A tryptophan set among the alanines of a helix marks the binding site on this target, a prepilin-type cleavage/methylation domain-containing protein from an unclassified Synechococcus. The binder is a nanobody of 120 residues, numbered sequentially rather than by an antibody scheme. None of the binders here has been made or assayed; all structures and binding effects are predictions.

Target sequence: MTLVEVMVSSVVFALAANGSAQLWGSAMAWNHRAEQRQELLSQLDLVLLQRERALRVAAAGVTAPMSCGAAAAWMDLQLSAAGGPVPEGVTLTTDAGETDGAGALWLTATADGLERKRLFAPAAHGLCRP

Starting binder: QVQLQESGGGLVQPGGSLRLSCAASGFTDDDVLISWVRQAPGEGREWVSSIEDDDDGTYYADSVKGRFTIARDNVKNTLYLLMDSLKSDDTAVYYCARVFLSGGGWRPSWGQGTQVTVSS

Structure prediction before any mutation:
Amino acid sequence: MTLVEVMVSSVVFALAANGSAQLWGSAMAWNHRAEQRQELLSQLDLVLLQRERALRVAAAGVTAPMSCGAAAAWMDLQLSAAGGPVPEGVTLTTDAGETDGAGALWLTATADGLERKRLFAPAAHGLCRP
Amino acid sequence: QVQLQESGGGLVQPGGSLRLSCAASGFTDDDVLISWVRQAPGEGREWVSSIEDDDDGTYYADSVKGRFTIARDNVKNTLYLLMDSLKSDDTAVYYCARVFLSGGGWRPSWGQGTQVTVSS
Repeated sequence: MTLVEVMVSSVVFALAANGSAQLWGSAMAWNHRAEQRQELLSQLDLVLLQRERALRVAAAGVTAPMSCGAAAAWMDLQLSAAGGPVPEGVTLTTDAGETDGAGALWLTATADGLERKRLFAPAAHGLCRP
Repeated sequence: QVQLQESGGGLVQPGGSLRLSCAASGFTDDDVLISWVRQAPGEGREWVSSIEDDDDGTYYADSVKGRFTIARDNVKNTLYLLMDSLKSDDTAVYYCARVFLSGGGWRPSWGQGTQVTVSS
């Protein structure tokens, strides 16, 4: 076996080993970023769930139906402002829903460019009759 | 922009009474709902009572029904919360909030809060 054959084989092996290490490093970084993204989305889902639970508790105290305009306004207050603390880095916003008739609202939780949203309707919580 | 200023809080014994006031500066036809919300130390905000702008419909949380009364004076632009039979659980900062329709959505607006302390 010649010295040249040994040198060429060593260079080829070193190039393959370096390329494999770079691919493995990239796969690990991608997996870590995906885990961080899933954790943040889960945190946003928990915020929305906490707000839904707070809304249900408050709505149980409303024993007479409101007008649906007032019910939507009341629900917006509960979801955006009176539903408890908001975790650092999370922004909650409410927007009018696209659903017919009943004053529905989208609650959107946003953090680091990711968002989760849930639709809330006053009639589904017994706050008004459509 | 309507500004809200709460007053009438203070220290009271259990079973006592207080009347909270919320003065609005400025007037708009866009108001839909006017509310009292409270925040106990270490807790999130809790809805207490609301009154509709149009129909004078009044609404109360279960924890305050029969003890608190919400009322409004449209001439003075003042919202009241009459609190009777106060309990230590009623200790909180009380906020007046209005919700009005502006642009593409509902907009709550808050006062500065007034402290109510119920202790023996």

In the starting model, binder residues Val32, Leu33, Trp47, Val99 and Trp110 cover the helical face around the target's Ala73, Trp74 and Leu77. The binder's Glu52 adds a hydrogen bond to Ser67 in a neighbouring target loop.

## Variant 1: Ser35Met

Ser35Met lengthens a CDR1 side chain that only grazes the target's Leu77. The binder bearing it is predicted to underperform the starting design by a wide margin.

The model finds no reliable binding arrangement. Methionine could suit a leucine neighbour chemically, so the likely problem is a lack of room. Serine stays.

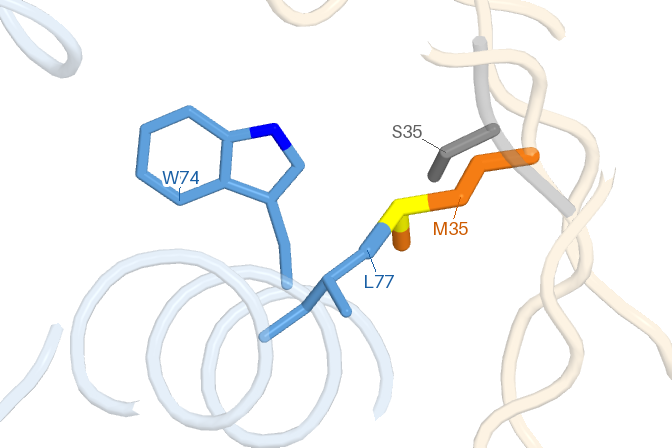
Ser35Met is shown with the old side chain in gray, the new one in orange, and target residues Trp74 and Leu77 in blue. The close-ups each come from a single predicted structure, whose polar contacts are dashed; some don't hold up in repeat predictions, and the text doesn't count them.

## Variant 2: Glu52Asp

Glu52Asp shortens the CDR2 residue that hydrogen-bonds to the target's Ser67 and rests against Ala70. Predicted binding stays about where it was.

Aspartate keeps both contacts, and binder Val32 gains one with target Gly69. Either carboxylate apparently reaches the serine. The starting design remains the best so far.

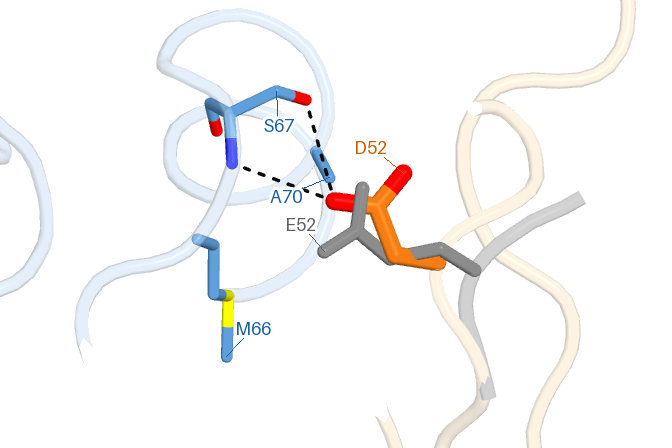
Glu52Asp is shown with target residues Met66, Ser67 and Ala70.

## Variant 3: Leu33Trp

Leu33Trp enlarges a CDR1 residue that lies against the target's Ala73 and Trp74. The prediction places this variant far below the starting design.

No dependable pose emerges. Leucine probably fills the available space already, leaving a rigid indole nowhere to go. The substitution is dropped.

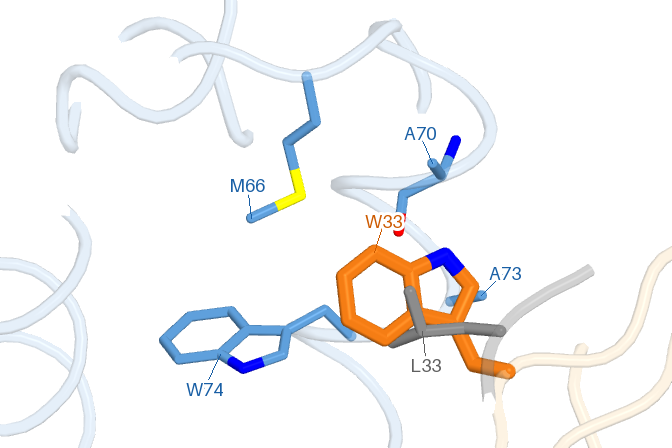
Leu33Trp is shown with target residues Met66, Ala70, Ala73 and Trp74.

## Variant 4: Ser50Asn

Ser50Asn puts an amide in CDR2, where serine just brushes the target's Trp74. Compared with the starting design, this binder shows a loss of predicted affinity.

Its placement on the target is uncertain. A larger polar group may be hard to bury beside the tryptophan without hydrogen-bond partners. Serine is retained.

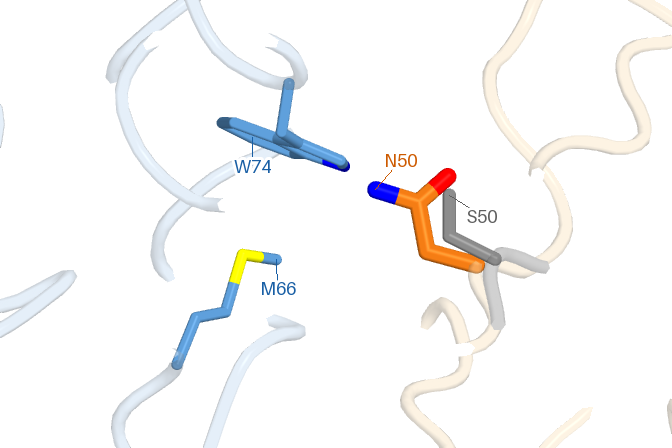
Ser50Asn is shown with target residues Met66 and Trp74, the variant being laid onto the earlier design's pose.

## Variant 5: Leu33Tyr

Leu33Tyr brings a different aromatic ring to the position where leucine meets the target's Ala73 and Trp74. The computed result is much poorer binding than in the starting design.

Again the complex cannot be placed with confidence. Two aromatic replacements with similar outcomes suggest that this spot suits a compact aliphatic group, and leucine stays.

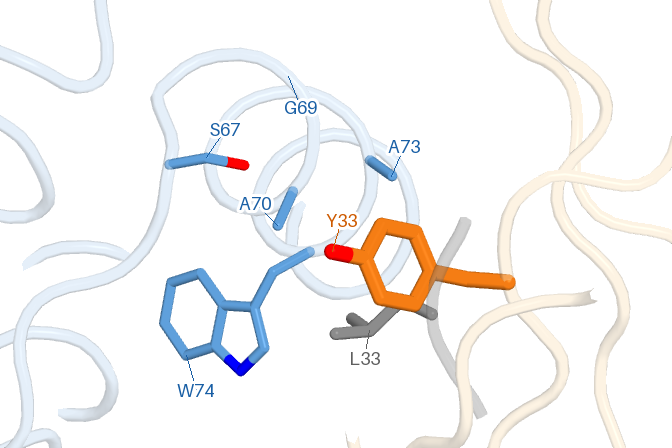
Leu33Tyr is shown with target residues Ser67, Gly69, Ala70, Ala73 and Trp74.

## Variant 6: Ser50Gln

Ser50Gln replaces the serine at the edge of the target's Trp74 with a longer amide. This binder is predicted to fall far short of the starting design.

There is no trustworthy pose to inspect. Glutamine costs more than asparagine, which is consistent with crowding that grows with side-chain length. It is not kept.

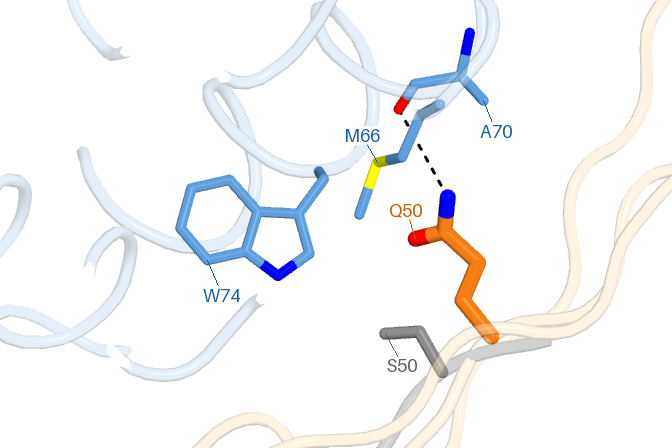
Ser50Gln is shown with target residues Met66, Ala70 and Trp74.

## Variant 7: Pro108Thr

Pro108Thr replaces a CDR3 proline that makes only glancing contact with the target's Leu77 and Ser80. Predicted binding rises sharply over the starting design.

Thr108 hydrogen-bonds to target Asp76. Backbone-to-backbone hydrogen bonds also appear between binder Gly104 and target Ala96, and between binder Trp106 and target Thr94. Binder Arg45 gains contact with target Ala81, while Val32 and Trp47 lose theirs with target Ala70 and Gln78, respectively.

Threonine offers a hydroxyl and lifts the constraint of the proline ring, which probably lets CDR3 settle along the target's strand. This variant becomes the best design so far.

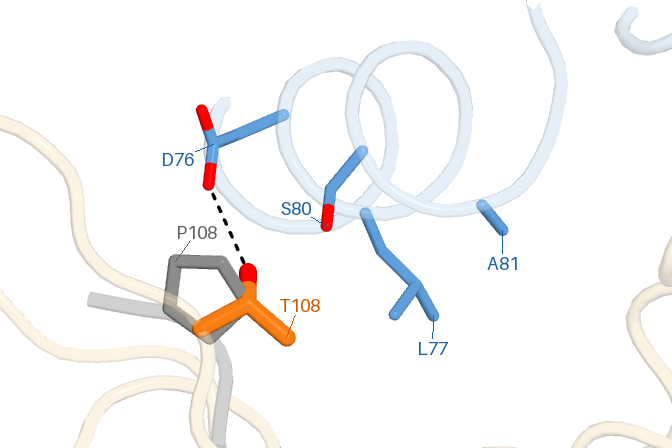
Pro108Thr is shown with target residues Asp76, Leu77, Ser80 and Ala81.

## Variant 8: Leu101Val

Leu101Val shortens a CDR3 residue in light contact with the target's Ala96. The calculation puts it below the best design so far.

Valine makes no lasting target contact. Both new backbone hydrogen bonds disappear, as does the contact of binder Arg45 with target Ala81. Leucine may help hold the loop against the strand in a way that the shorter, beta-branched valine cannot, and it is retained.

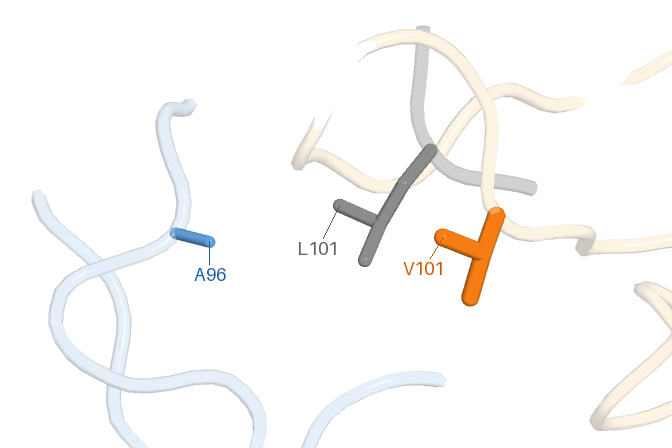
Leu101Val is shown with target residue Ala96.

## Variant 9: Val32Met + Ser50Trp

Val32Met + Ser50Trp enlarges two residues: the CDR1 valine that rests on the target's Ala73, and the CDR2 serine that now skims Trp74 and Leu77. Relative to the best design so far, the binder shows a large loss of predicted affinity.

The pose shifts. Trp50 lies against target Ala73, Trp74 and Leu77, while Met32 has no stable contact. Binder Trp47, Glu52 and Tyr59 gain neighbours, but Leu33 loses target Ala73 and Trp74, and Val37 loses target Leu77. The indole seems to displace existing packing, in keeping with limited room at position 50, although the two substitutions cannot be judged separately. Neither is kept.

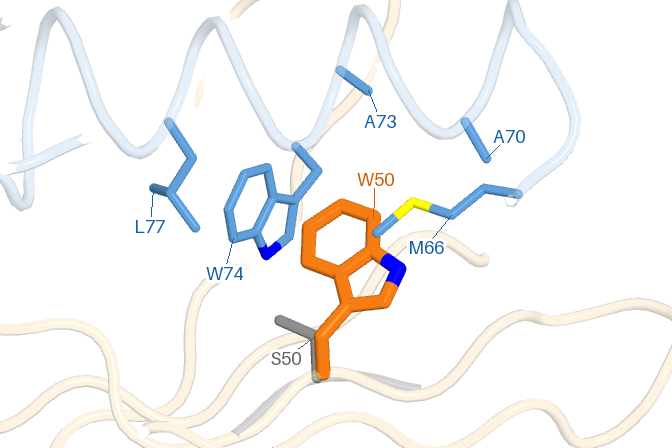
Ser50Trp is shown with target residues Met66, Ala70, Ala73, Trp74 and Leu77, the old binder being laid onto the new pose.

## Variant 10: Gly105Arg

Gly105Arg adds a long, positively charged side chain in CDR3, where glycine scarcely meets the target's Thr94 and Asp95. The predicted outcome is improved binding over the best design so far.

Arg105 lies against target Thr93 and forms a salt bridge with Asp95. The loop's position along the strand probably presents it well to this acidic partner. The substitution is carried forward with Pro108Thr.

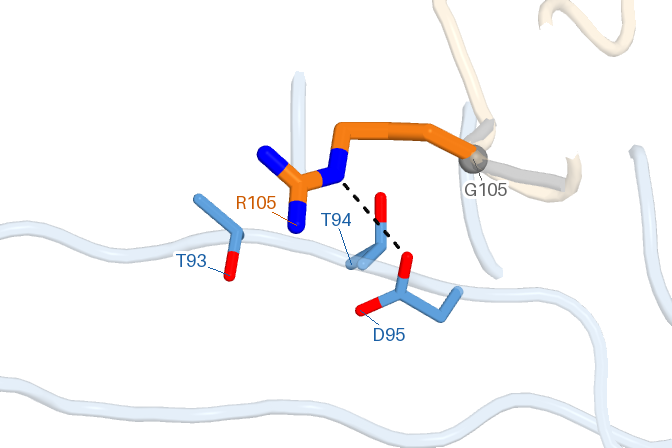
Gly105Arg is shown with target residues Thr93, Thr94 and Asp95.

## Variant 11: Arg105Tyr

Arg105Tyr exchanges that arginine, with its contacts to the target's Thr93 and Asp95, for a neutral aromatic residue. The resulting binder is predicted to underperform the best design so far.

Tyrosine touches both target residues but cannot form the salt bridge. Charge therefore seems to contribute something that surface coverage does not, and arginine stays.

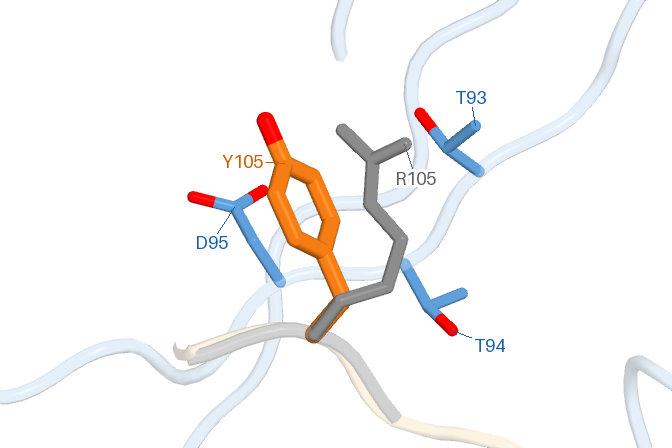
Arg105Tyr is shown with target residues Thr93, Thr94 and Asp95.

## Variant 12: Gly103Arg

Gly103Arg places another arginine in CDR3, at a position with no persistent target contact. Modelled binding holds at about the level of the best design so far.

Arg103 finds no partner either, and binder Trp106 loses its contact with target Ala96. Positive charge appears to help only where it can be paired. The substitution is not adopted.

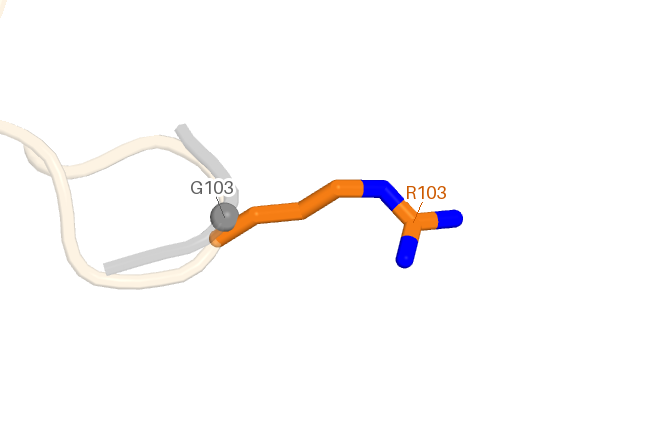
Gly103Arg is shown with no target residue near enough to be drawn.

## Variant 13: Phe100Thr + Trp106Tyr

Phe100Thr + Trp106Tyr changes two CDR3 aromatics. Phe100 has no consistent target contact. Trp106 sits between the target's helix (Ala72, Ala73, Asp76) and strands (Thr94, Asp95, Ala96, Leu105), with its backbone bonded to Thr94. The prediction places the pair above the best design so far.

Tyr106 keeps the same contacts, Thr100 makes no steady ones, and binder Arg105 adds packing against target Asp95. These small differences do not readily explain the gain. Both substitutions are carried forward.

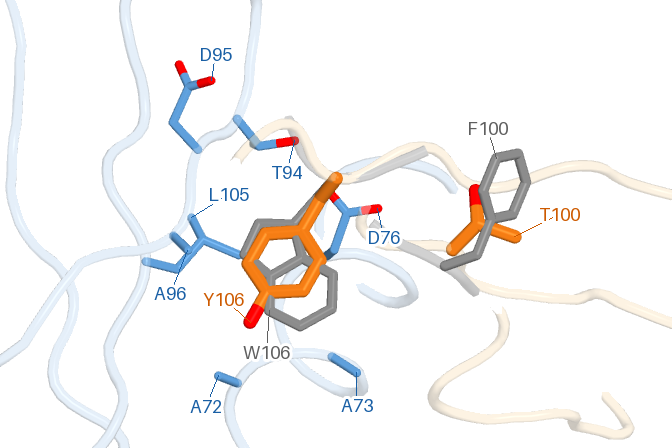
Phe100Thr + Trp106Tyr is shown with target residues Ala72, Ala73, Asp76, Thr94, Asp95, Ala96 and Leu105.

## Variant 14: Tyr106Trp

Tyr106Trp restores tryptophan where tyrosine bridges the target's helix and strands, leaving Thr100 in place. Compared with the best design so far, predicted affinity is essentially unchanged.

Tryptophan keeps most contacts but lacks the one with target Ala96. Additional hydrogen bonds involving backbone atoms link it to target Thr94, and binder Thr108 to target Asp76. Either ring seems to serve, which points to Phe100Thr as the likelier source of the preceding gain, perhaps through loop conformation. Tyr106 stays.

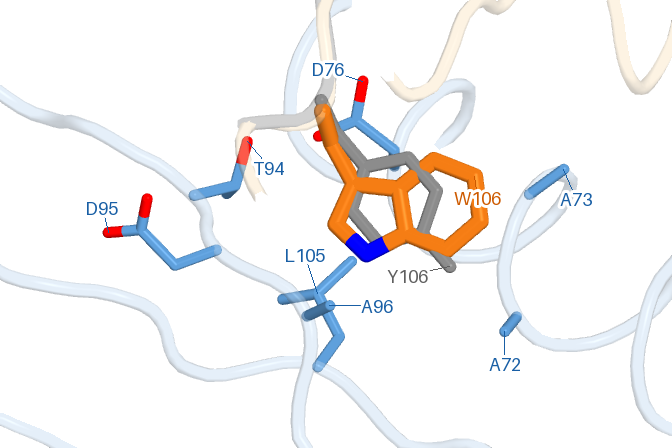
Tyr106Trp is shown with target residues Ala72, Ala73, Asp76, Thr94, Asp95, Ala96 and Leu105.

## Variant 15: Glu52Asp

Glu52Asp returns alongside the altered CDR3, with glutamate still bonded to the target's Ser67 and resting on Ala70. The computed verdict is binding much like that of the best design so far.

This time aspartate only brushes both residues, which suggests that this hydrogen bond contributes little here. Glutamate is retained.

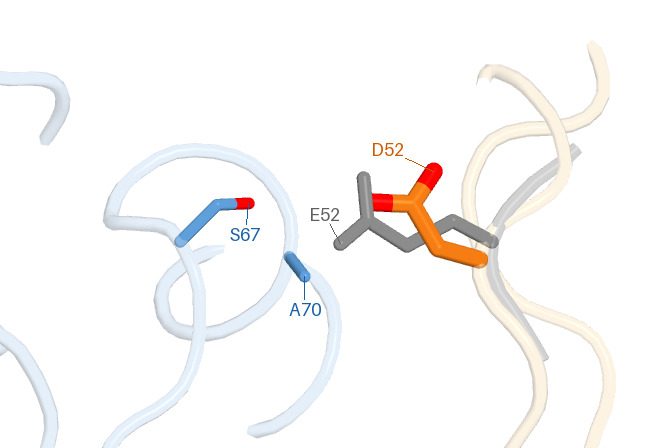
Glu52Asp is shown with target residues Ser67 and Ala70.

## What the target asks of a binder

The best design overall is variant 13, carrying Phe100Thr + Gly105Arg + Trp106Tyr + Pro108Thr. It is predicted to bind far better than the starting design, and its interface is modelled with confidence.

Final binder: QVQLQESGGGLVQPGGSLRLSCAASGFTDDDVLISWVRQAPGEGREWVSSIEDDDDGTYYADSVKGRFTIARDNVKNTLYLLMDSLKSDDTAVYYCARVTLSGGRYRTSWGQGTQVTVSS

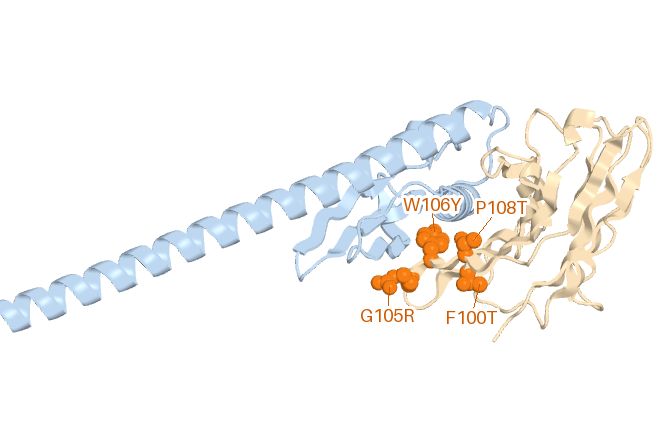
The whole final complex is shown with the target in pale blue, the binder in pale orange, and the side chains that differ from the start as orange spheres.

The predictions favor a close hydrophobic fit over the target's Ala73, Trp74 and Leu77, supplied by binder Val32, Leu33 and Val99 together with framework residues Val37, Trp47 and Trp110. At the rim, binder Glu52, Tyr59 and Asp62 form hydrogen bonds to the target loop containing Thr63 and Ser67, and position 52 accepts either acid.

The predicted gains come from CDR3, which joins the helix contact to backbone pairing with the target's Thr94 and Ala96. The favored loop has threonine at 108 to bond with target Asp76, arginine at 105 to pair with target Asp95, and tyrosine or tryptophan at 106 between helix and strands. Leucine at 101, and probably threonine at 100, appear to support it.

The predictions argue against aromatic rings at 33, bulkier replacements for the serines at 35 and 50, shortening Leu101, and removing the charge at 105. An unpaired positive charge at 103 offers no expected benefit.